Substitutions in a nanobody against the ribonuclease P protein component

The target was the ribonuclease P protein component from Alphaproteobacteria.

Target sequence: MSAAYTTMSRRADFLAANRGIRVARPGFVLLANANGGKGQRAGITVTKKIGNAVVRNRMKRRFRALLRELLPDHGLADTDHVLIGRDNGVEREFARLREELIAALGRAREGKGDPPRGARGRKGGGKGRGGNRNAVRAGGAGTP

Starting nanobody, numbered sequentially rather than by an antibody scheme: EVQLVESGGGLVQAGGSLRLSCVASGITDSNSLLAWYRQPPGNERDWVATIMDDETFYADSVKGRFTVSRDNAKNTLYLQMNSLEPEDTATYYCWDYFENIWGQGTLVTVSS

All structures and changes in binding were computed, and none was measured.

Trial 1 made W95->N/I101->L in the binder's CDR3. W95 had grazed target R22, and I101 had rested against target R117. The variant was predicted to bind more strongly than the starting design and became the parent sequence. N95 hydrogen-bonded to target N18, while L101 kept the R117 contact. A small amide may have suited this polar spot better than a bulky ring, though neither substitution was tested alone.

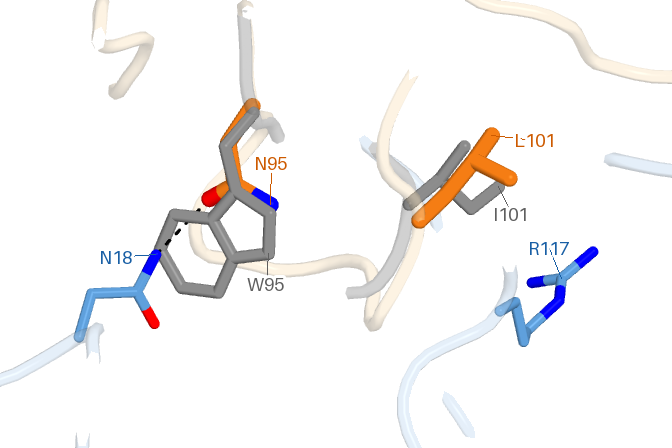
W95->N/I101->L near target N18 and R117, with the old binder overlaid on the new pose, old side chains gray, new ones orange and target residues blue. Each close-up shows one of several predicted models, with close polar atoms joined by dashes; the text goes by what most predictions agree on, which may be fewer bonds.

Trial 2 tried F57->S/F98->R. In CDR2, F57 had touched target R11 and L15, while F98 had touched target K49, I84 and R86 and made a backbone hydrogen bond to R22. The pair left the nanobody a far weaker predicted binder. No reliable pose emerged. Losing two aromatic rings and adding positive charge beside basic target residues were both plausible causes.

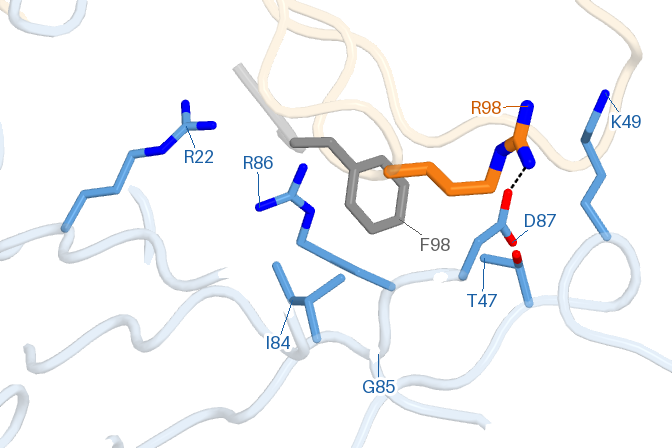
F98->R with target R22, K49, I84 and R86.

Trial 3 combined D96->K/F98->S. D96 had no consistent partner, whereas F98 lay against target I84 and its neighbors. The predicted effect was weaker binding. The variant could not be placed with confidence, perhaps because serine was too small and polar to cover I84, or because the basic target repelled the lysine.

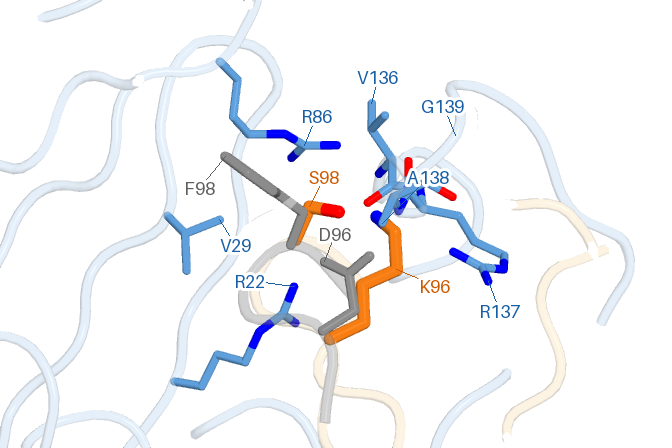
D96->K/F98->S overlaid on the earlier pose, with target R22, V29 and R86.

Trial 4 made D29->N/Y97->N. D29, in CDR1, had no steady contact in the parent sequence. Y97 had touched target L15, N18 and I84 and hydrogen-bonded to the L15 backbone. The predicted change in binding was a decrease. The pose was uncertain, but asparagine probably could not span the target's helix and strand as tyrosine had.

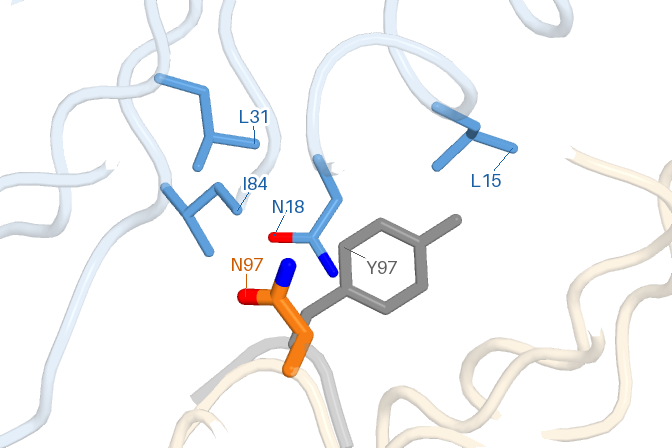
Y97->N with target L15, N18, L31 and I84.

Trial 5 introduced F98->L/N100->G. F98 still touched target K49, I84 and R86, and N100 lay against target R22 and hydrogen-bonded to the backbone of D114, P115 and R117. The variant was predicted to bind more avidly than the parent sequence, and both substitutions were kept. In a shifted pose, L98 retained the I84 contact and the backbone bond to R22, while G100 kept only its backbone bond to R117. Fewer contacts did not explain the gain, though glycine may have let the loop settle more comfortably.

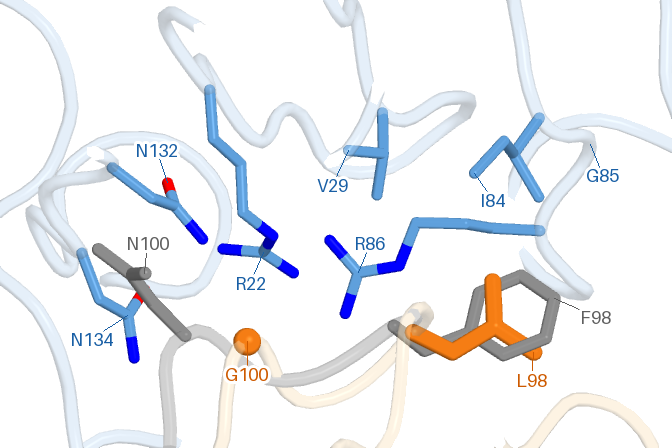
F98->L/N100->G with target R22, V29, I84 and R86.

Trial 6 tested F57->E/N95->L. F57 had lain against target R11 and L15, and N95 had hydrogen-bonded to target N18. With this pair, predicted affinity fell sharply. No dependable pose was found. Leucine's side chain could not supply that hydrogen bond, and glutamate was probably a poor neighbor for nonpolar L15.

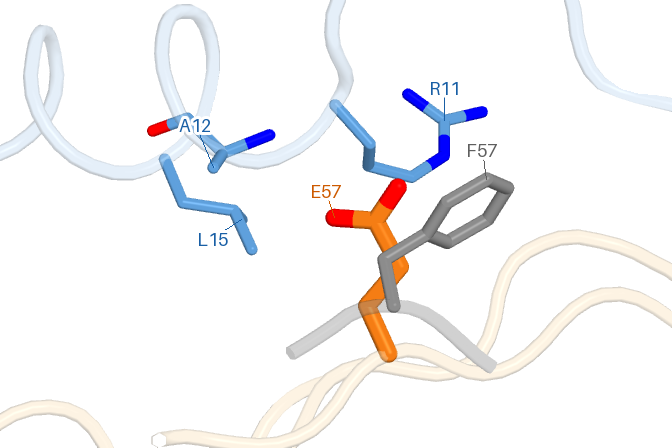
F57->E with target R11, A12 and L15.

Trial 7 made T50->V/G100->A. In CDR2, T50 had touched target L15, and G100 had bonded backbone to backbone with target R117. The variant was modelled as binding far less strongly than the parent sequence. Its placement was unresolved. One possibility was that the loop needed a backbone shape that only glycine adopts easily.

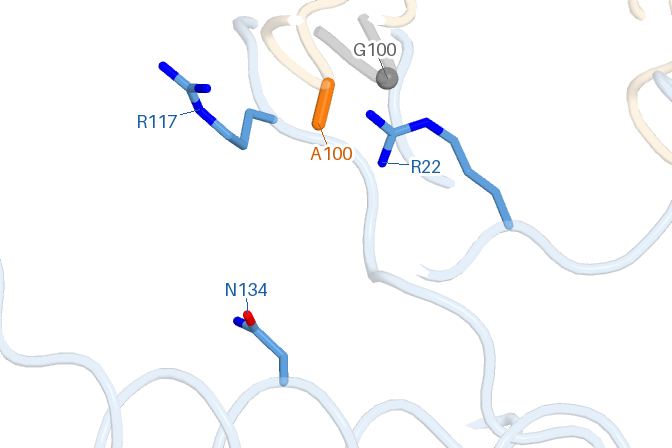
G100->A with target R22, R117 and N134.

Trial 8 tried T50->D/E99->G. T50 sat against target L15, while E99 held target R117 through a salt bridge and a backbone hydrogen bond. These substitutions left a much weaker binder in the prediction, with no trustworthy pose. Placing a charge against leucine and giving up the salt bridge could each have been costly.

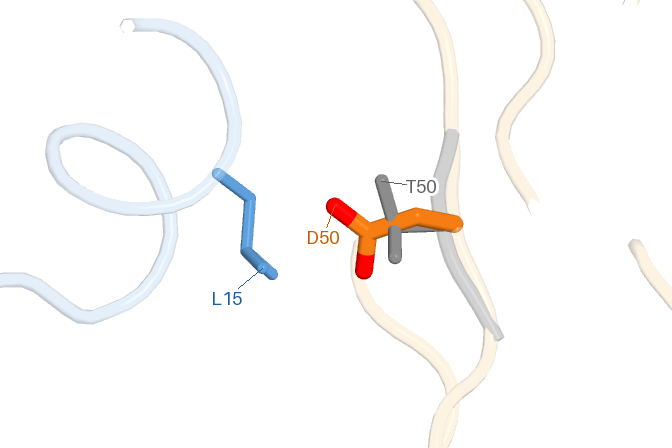
T50->D overlaid on the earlier pose, with target L15.

Trial 9 paired S30->W/T50->V. S30, in CDR1, had no lasting contact, and T50 touched target L15. The predicted effect was stronger binding, and the variant became the parent sequence. W30 only brushed target K49, V50 stayed against L15, and binder Y37 traded its hydrogen bond to the L15 backbone for one to target N18. Valine may have matched the leucine better. Its acceptance here suggested that G100->A had been the main liability in trial 7.

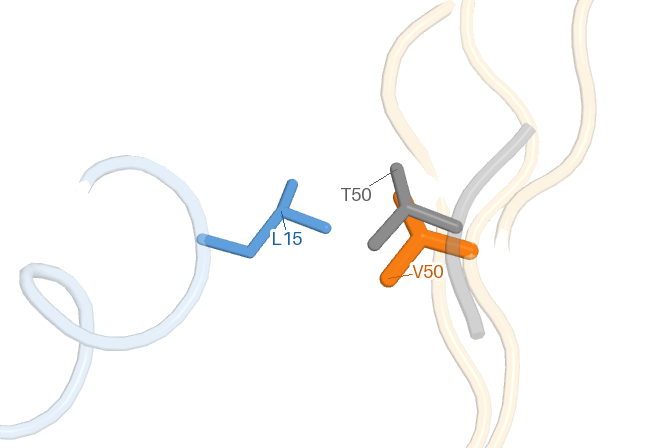
T50->V with target L15.

Trial 10 restored two starting residues with V50->T/L101->I. V50 had touched target L15, and L101 target R117. The computed change in binding was a large decrease. Both restored residues kept those partners, and binder Y37 lost its bond to target N18, but other contacts formed. The contacts did not account for so large a loss.

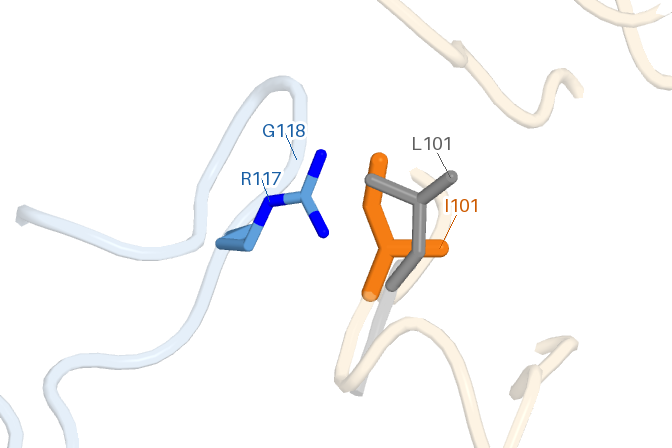
L101->I with target R117 and G118.

Trial 11 made N95->D/L98->A. N95 had bonded to target N18, and L98 had covered target I84 while its backbone bonded to R22. The variant was expected to bind far less avidly than the parent sequence. The pose moved, with D95 forming a salt bridge to R22 and A98 a backbone bond to target R86. The new charge pair apparently did not repay the lost contacts with N18 and I84, or the lost salt bridge from binder E44 to target R19.

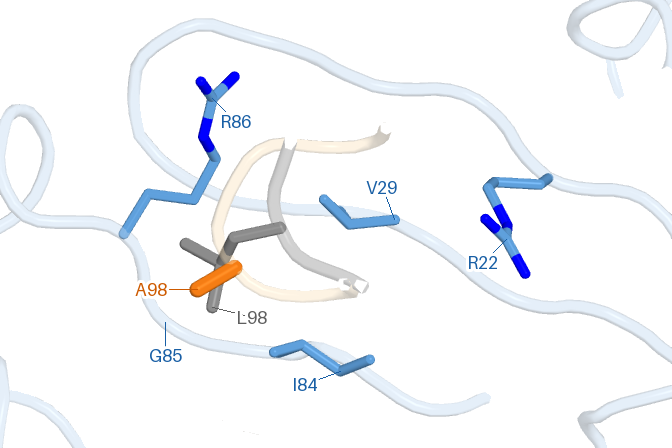
L98->A with target R22, I84 and R86.

Trial 12 tested D53->N/Y97->D. D53 had touched target T47 and K48 and bonded to the K48 backbone. Y97 had engaged target L15, N18, R22 and I84. When the binder carried both substitutions, its predicted affinity dropped steeply, and no clear pose remained. As in trial 4, the missing tyrosine ring was a likely cause, although neutralizing D53 could have contributed.

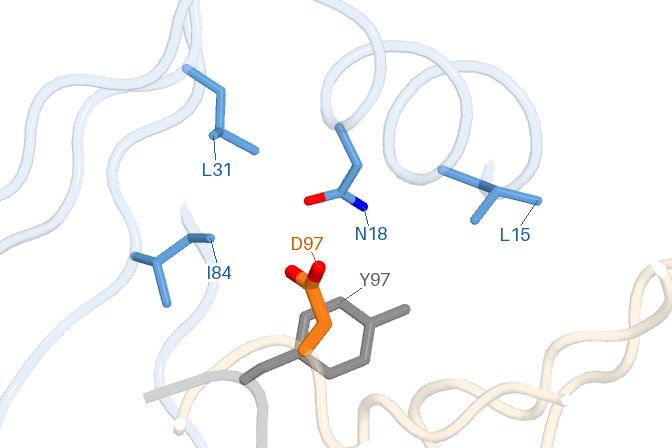
Y97->D with target L15, N18, L31 and I84.

Trial 13 introduced V50->Q/E55->D. V50 had rested on target L15, and E55 had only skimmed target R11. The variant was predicted to bind far more strongly and became the parent sequence. Q50 still touched L15, and D55 had no steady partner. Binder L33 gained contacts with target T45 and T47, binder Y37 replaced Y97 in bonding to the L15 backbone, and binder F57 lost contact with L15. Glutamine's longer side chain may have covered the leucine while rearranging its neighbors, but its effect could not be separated from that of D55.

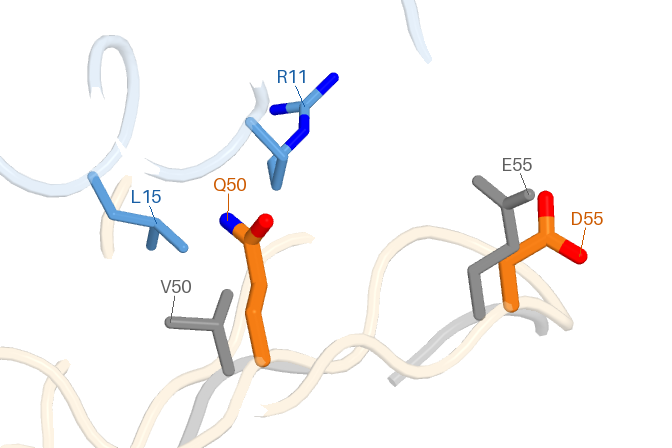
V50->Q/E55->D with target R11 and L15.

Trial 14 made N31->T/G100->N. In this parent sequence, N31 lightly touched target K49, and G100 grazed target R22 and R117. The pair left the nanobody a far weaker predicted binder. T31 had no stable contact, while N100 touched target R22 and P116 and made a backbone bond to R117. Binder Y97 lost contact with target F14. The added contacts did not explain the loss, which again suggested that the loop preferred glycine.

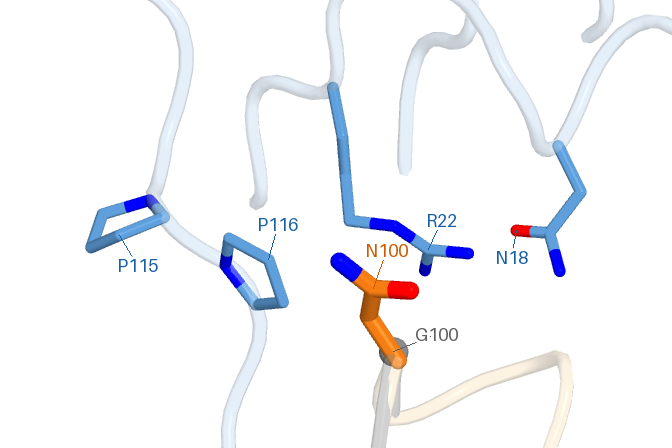
G100->N with target N18, R22, P115 and P116.

Trial 15 tried D53->E/D54->S. D53 had touched target T47 and K48 and bonded to the K48 backbone, while D54 had scarcely reached K48. The computed effect was weaker binding. The pose shifted, and E53 formed a salt bridge with K48 but lacked the backbone bond and the T47 contact. Binder M52 also lost target T45. The shorter aspartate probably fitted this site better.

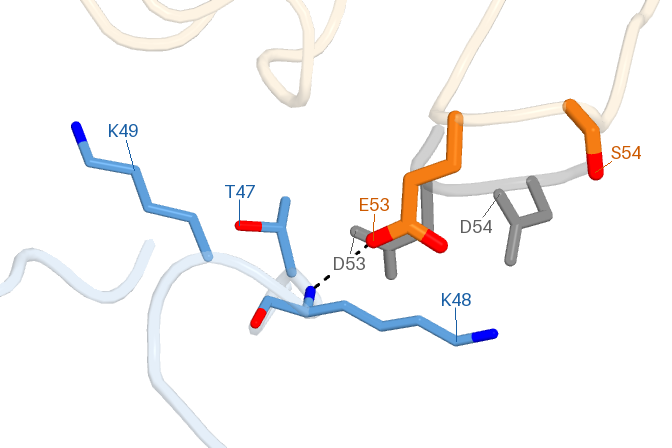
D53->E/D54->S with target T47, K48 and K49.

Trial 16 combined D53->R/G100->D. D53 lay against target T47 and K48, and G100 was just within reach of target R22 and R117. The predicted change was a large decrease in binding, and the pose was undetermined. Arginine may have been repelled by target K48 and K49, and aspartate may have restricted the CDR3 backbone.

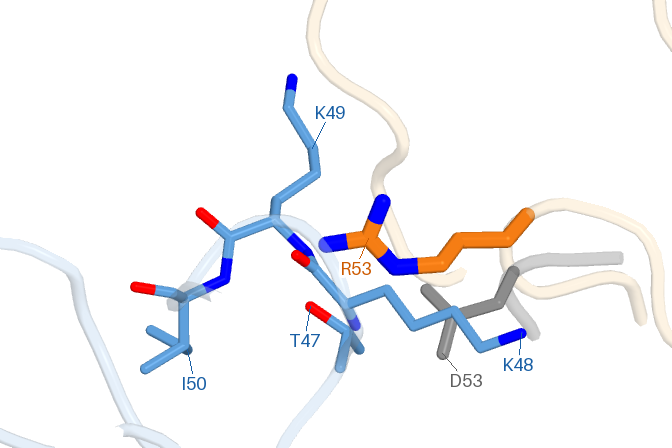
D53->R overlaid on the earlier pose, with target T47, K48, K49 and I50.

The best design came from trial 13 and was predicted to bind far more strongly than the start, with a confidently modelled interface. It carried S30->W/T50->Q/E55->D/W95->N/F98->L/N100->G/I101->L.

Final sequence: EVQLVESGGGLVQAGGSLRLSCVASGITDWNSLLAWYRQPPGNERDWVAQIMDDDTFYADSVKGRFTVSRDNAKNTLYLQMNSLEPEDTATYYCNDYLEGLWGQGTLVTVSS

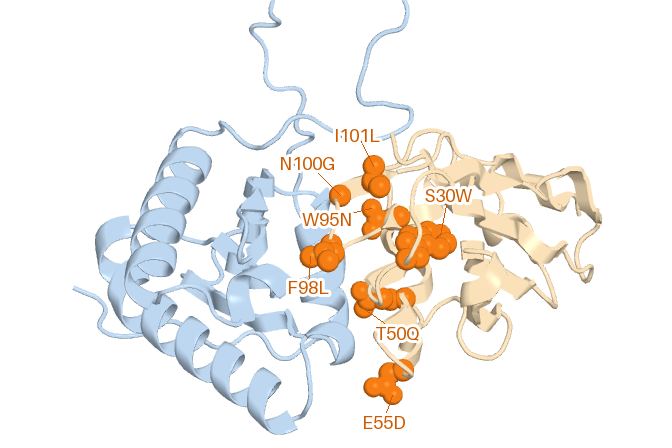
The final complex, with the target pale blue, the binder pale orange and side chains that differ from the start as orange spheres.

Because substitutions came in pairs, preferences at single positions remained inferences. The predictions favored a binder with aromatic Y97 across target F14, L15, L31 and I84, leucine at 98 against I84, and a neutral amide at 95 bonding to target N18. Around target L15, they favored glutamine at binder position 50, with valine also accepted, supported by framework Y37 and W47 and by F57 against nearby target R11. Glycine at binder position 100 and leucine at 101 suited the stretch beside target R117.

Binder D29, E44 and E99 supplied acidic partners for target K49, R19 and R117, respectively, while binder L33, M52 and the short D53 held the target segment from T45 to K48. The predictions disfavored variants that added positive charge, put small or polar residues in place of binder F57, Y97 or L98, placed an acid beside target L15, or replaced binder G100.